# Side-chain replacements in a minibinder against a universal stress protein

The target was a universal stress protein from Sphingomonadaceae.

Target sequence: MERIMVATDGSAGADRAVDRAAYLAHSLSAELVIVTICGDLGASDLRALSRAGEDIGGALDSAADQILADATERAHRSGAGTVRTNSAWGDPAQAIIEMARSEGATMLVVGRRGRGRLTGLVLGSVSQKLTSLAGCAVLVVP

Starting binder: SDERADVVARNLHREMMELIEEYPGFKSYEKEVKRLYKDFLKNADSDKKQLKIIMKMLKLFEKFMDAIEQ

Every effect below came from comparing modelled interfaces, so both structures and outcomes were computed rather than measured.

## Design 1: L51E

L51E left predicted binding about the same as for the starting binder, which remained the reference (the best design so far). On binder helix 3, L51 had only grazed target E54 and I56, and the glutamate made no lasting contact. The leucine probably had little to lose.

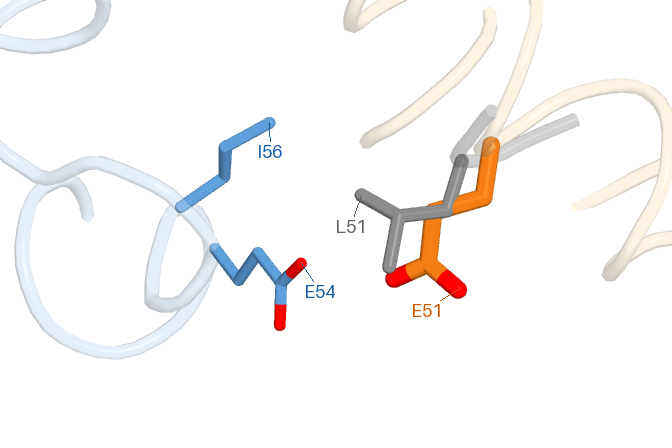
L51E beside target E54 and I56, with the old side chain gray, the new one orange and target residues blue. Only one of the repeated predictions is pictured each time, with dashes for its possible hydrogen bonds; the text follows the consensus of the predictions, so the two can differ.

## Design 2: E3Q + M55F

E3Q + M55F was predicted to bind more weakly and was dropped. On binder helix 1, Q3 rested against target W89, which E3 had only brushed. F55 kept the methionine's contacts with target G53 and I56 and added E54. The extra contacts did not explain the loss, and neither replacement could be blamed alone.

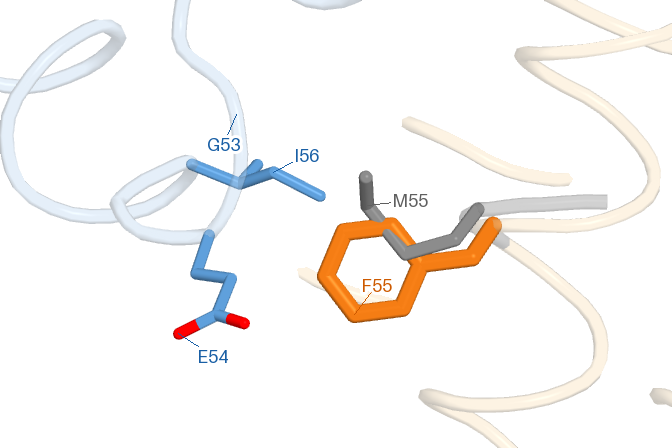
M55F with target G53, E54 and I56.

## Design 3: V8M + R14E + E69L

V8M + R14E + E69L gave a large predicted loss, and the binder could not be placed reliably. In the reference, V8 lay against target L49 and L60, R14 paired with target D40 and hydrogen-bonded to the L41 backbone, and E69 paired with target R47. Reversing one charge and removing another would break both salt bridges, a plausible cause, though the longer methionine may also have mattered.

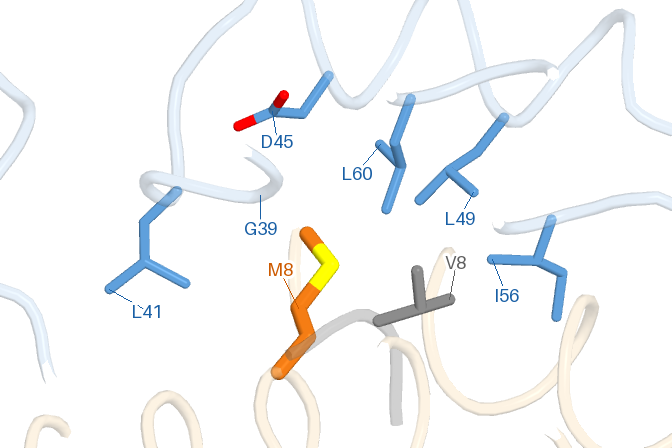
V8M among target G39, L41, D45, L49, I56 and L60.

## Design 4: A5F

A5F was predicted to improve binding and became the reference. Neither alanine nor phenylalanine touched the target consistently at this helix 1 position, although neighboring binder R4 gained packing against target G57. The ring may have subtly changed how the helix sat, but no direct contact accounted for the gain.

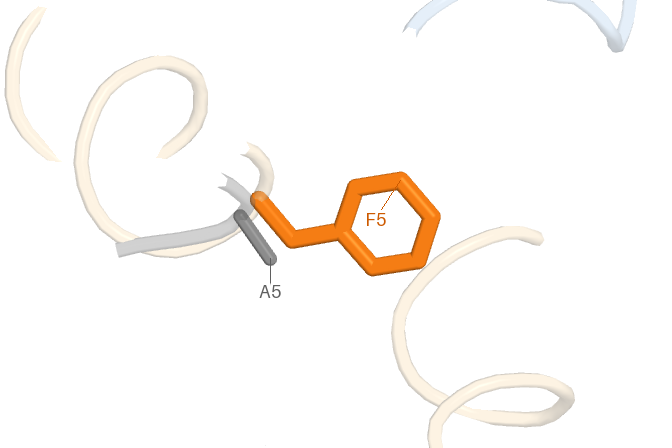
A5F, with no target residue near enough to be drawn.

## Design 5: E3L

With E3L, predicted affinity hardly moved, so E3 stayed. Glutamate and leucine both just skimmed target W89, suggesting that a greasier side chain here could not take much advantage of the indole ring.

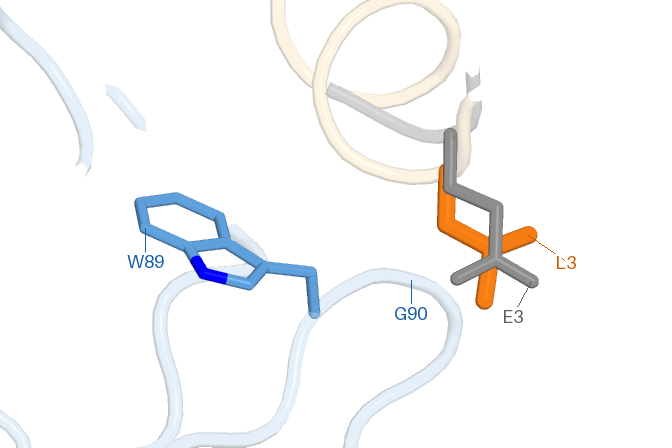
E3L near target W89 and G90.

## Design 6: R4E

R4E was predicted to destabilize the complex and was discarded. The arginine had formed a salt bridge with target D61, hydrogen-bonded to the G57 backbone and lain along G57, L60 and W89. Glutamate kept only the L60 and W89 packing and brought a negative charge close to D61, while binder V8 lost touch with target L60. Turning attraction into repulsion was the likely cost.

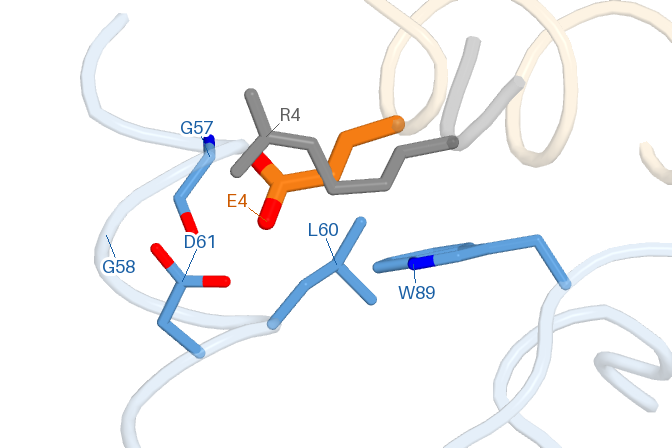
R4E with target G57, G58, L60, D61 and W89.

## Design 7: D66N + E69D

D66N + E69D made no appreciable difference to predicted binding, and the reference stood. Near the end of binder helix 3, N66 held target R47 by a hydrogen bond in place of a salt bridge, while the shorter D69 preserved its ion pair with R47. Binder L58 lost contact with target I56. Target R47 apparently tolerated one neutral partner while acidic ones remained.

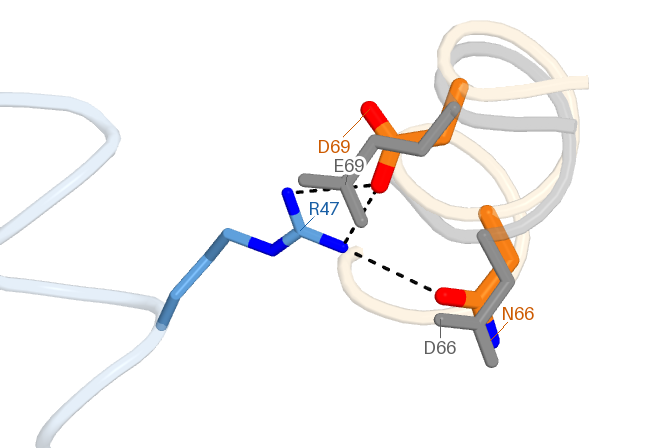
D66N + E69D around target R47.

## Design 8: R14K + F61I

Predicted affinity decreased sharply with R14K + F61I, which yielded no trustworthy binding pose. In the reference, R14 hydrogen-bonded to the backbone of target L41, and F61 on helix 3 covered target A43, L46 and R47. Lysine lacks arginine's broad hydrogen-bonding group, and the smaller, branched isoleucine cannot spread over a surface as a ring does. Either or both could have been responsible.

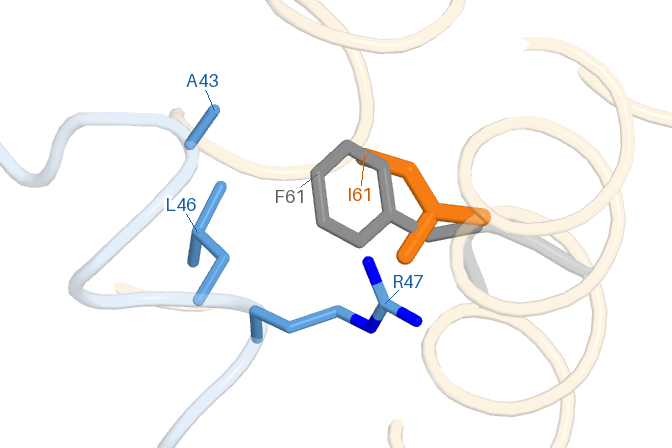
F61I overlaid on the reference pose, with target A43, L46 and R47.

## Design 9: L12T

L12T was predicted to be roughly neutral and was not kept. On helix 1, leucine had leaned on target L46, which threonine scarcely reached. New packing elsewhere may have compensated: binder R4 met target D61, binder M55 met target E54, and binder L58 met target L46.

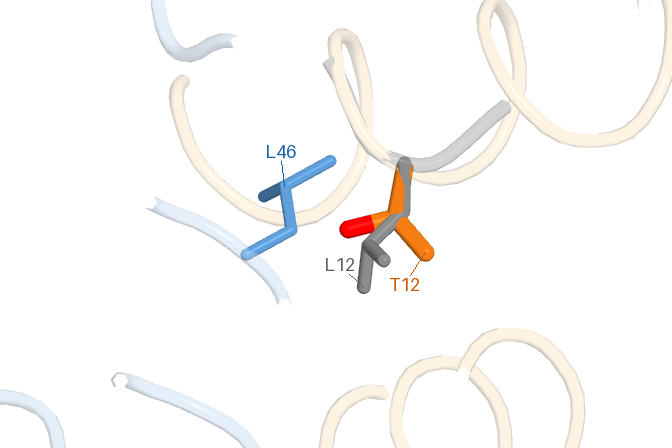
L12T next to target L46.

## Design 10: L12V

L12V left predicted affinity essentially unchanged, so leucine remained. Valine still reached target L46. Binder N11 lost its contact with that residue while binder L58 gained one, and binder M55 picked up target E54. Together with threonine, this suggested that position 12 did not need leucine's full bulk.

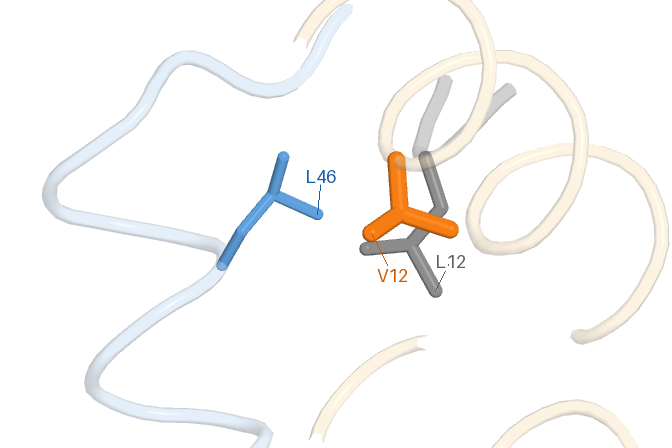
L12V next to target L46.

## Design 11: E3N + R4P + E15D

E3N + R4P + E15D was predicted to impair binding severely, leaving no dependable pose. Proline could not supply the salt bridge from binder R4 to target D61, and it may have distorted helix 1. That made it the leading suspect, but binder E3 near target W89 and binder E15 against target L46 were shortened at the same time.

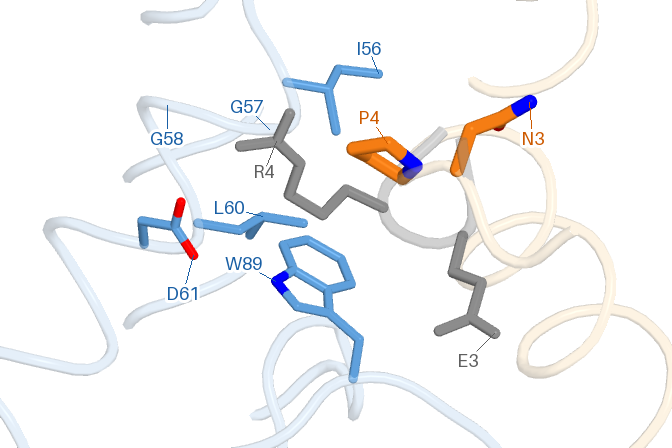
E3N + R4P with target I56, G57, G58, L60, D61 and W89.

## Design 12: V8A + N11S + L51E

V8A + N11S + L51E was predicted to bind more tightly, and all three joined A5F in the reference. A8 kept target L60 but let go of L49. S11 gave up asparagine's hydrogen bond to the target G39 backbone, retained the one to L41 and added one to D40. E51 now lay against target I56 and hydrogen-bonded to its backbone, despite the nearby negative charge of target D55.

Binder F5 also reached target I56 and G57, while binder V7, M55 and L58 each lost some packing. Smaller residues at 8 and 11 may have let helix 1 settle differently. Since L51E alone had been neutral, any benefit from it presumably depended on its surroundings.

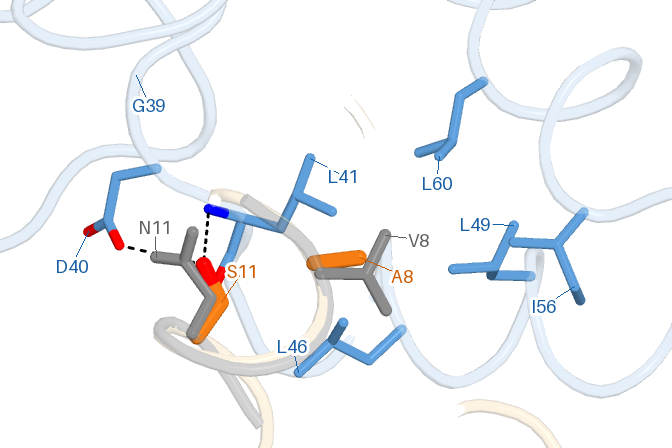
V8A + N11S with target G39, D40, L41, L46, L49, I56 and L60.

## Design 13: R4H + L58A + E69N

R4H + L58A + E69N produced a large predicted loss. H4 still touched target L60 and W89 but lost D61 and G57. A58 kept target L49 and S50, though with less surface to bury. N69 gave up the salt bridge to target R47, as did the unchanged binder E62. Weaker charge pairing at both ends of the interface probably contributed.

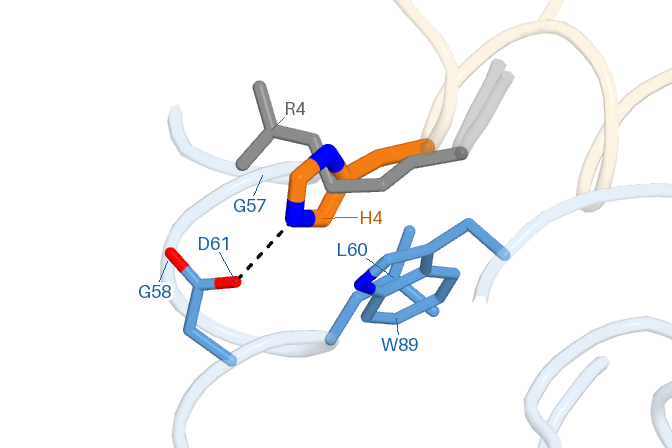
R4H with target G57, G58, L60, D61 and W89.

## Design 14: R4K + M55Y

Predicted affinity increased with R4K + M55Y, and both were carried forward. Lysine lost the hydrogen bond to the target G57 backbone but preserved arginine's packing and its salt bridge with target D61. Y55 lay against target G53 and E54, where methionine had touched E54 and I56.

Binder E51 gained a hydrogen bond to the target G57 backbone and binder L58 regained target I56, while binder E62 lost its salt bridge to target R47 and its hold on S50. The gain could not be assigned to either replacement, but arginine itself appeared dispensable at position 4.

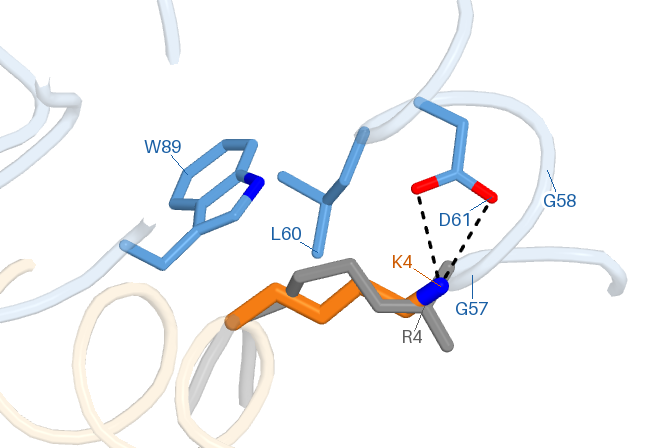
R4K with target G57, G58, L60, D61 and W89.

## Design 15: F5W + A8L

F5W + A8L was predicted to impair binding and was set aside. W5 kept target I56 and G57 but lost L60. L8 pressed on target L41, which alanine had only brushed. Binder K4 also lost target G57, and binder E51 lost its hydrogen bond to target I56. The combined bulk may have disturbed the seating of helix 1.

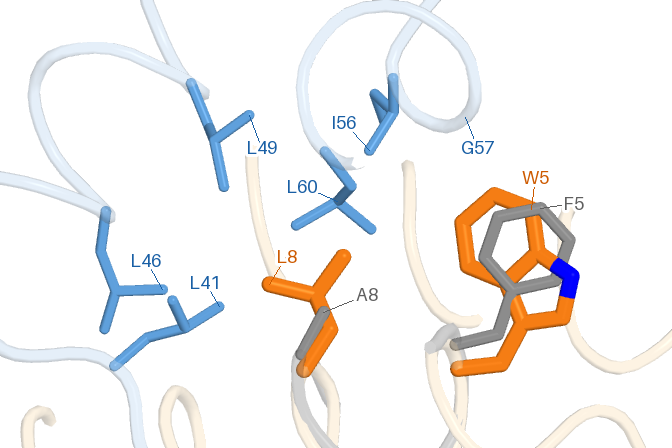
F5W + A8L with target L41, L46, L49, I56, G57 and L60.

## Design 16: K4L + R14L

K4L + R14L was predicted to destabilize the complex greatly. L4 retained target L60 and W89 but not G57 or D61, and L14 made no persistent contact where arginine had held target D40 and L41. Binder F5 lost packing, and binder S11 lost its hydrogen bond to target D40. A new salt bridge from binder E15 to target R117 apparently could not offset the two that were removed.

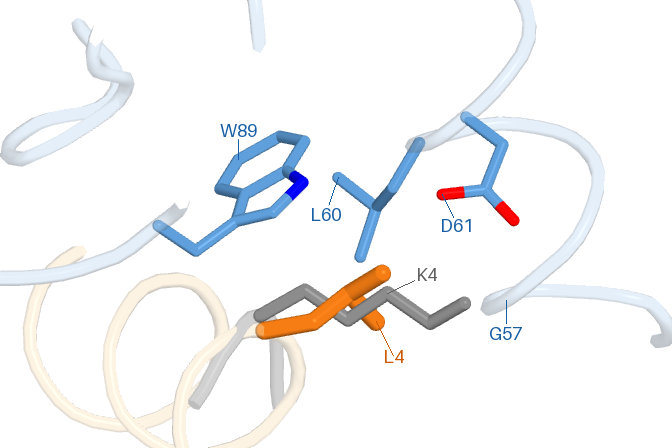
K4L with target G57, L60, D61 and W89.

## What this target wanted from a binder

The best overall was design 14, carrying R4K + A5F + V8A + N11S + L51E + M55Y. It was predicted to bind much more tightly than the starting binder, with a confidently modelled interface.

Final binder: SDEKFDVAARSLHREMMELIEEYPGFKSYEKEVKRLYKDFLKNADSDKKQEKIIYKMLKLFEKFMDAIEQ

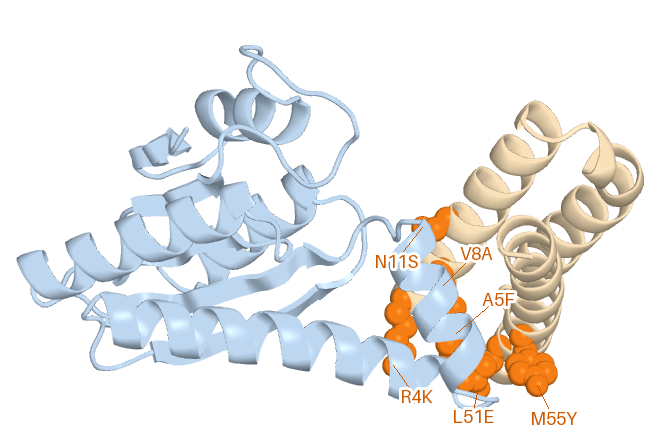
The final complex, with the target pale blue, the binder pale orange and side chains that differ from the start as orange spheres.

On binder helix 1, the predictions favored a long, positive side chain at position 4, lying across target L60 and W89 and pairing with D61. Phenylalanine at 5 was the only replacement to give a predicted gain alone. Small residues at 8 and 11 were favored as part of a combination, and binder R10, S11 and R14 made the polar contacts with the target's G39 to L41 loop.

On helix 3, the favored binder placed Y55 against target G53 and E54, and hydrophobic L58 and F61 along the target helix spanning A43 to S50. Acidic binder residues 66 and 69 paired with target R47. Binder positions 3, 12 and 51 tolerated the single replacements tried.

The predictions argued most directly against a negative charge at binder position 4. On evidence from combined replacements only, they also disfavored neutral residues at 4, replacing R14, enlarging 5 and 8 together, shrinking L58 or F61, and removing the charge at 69.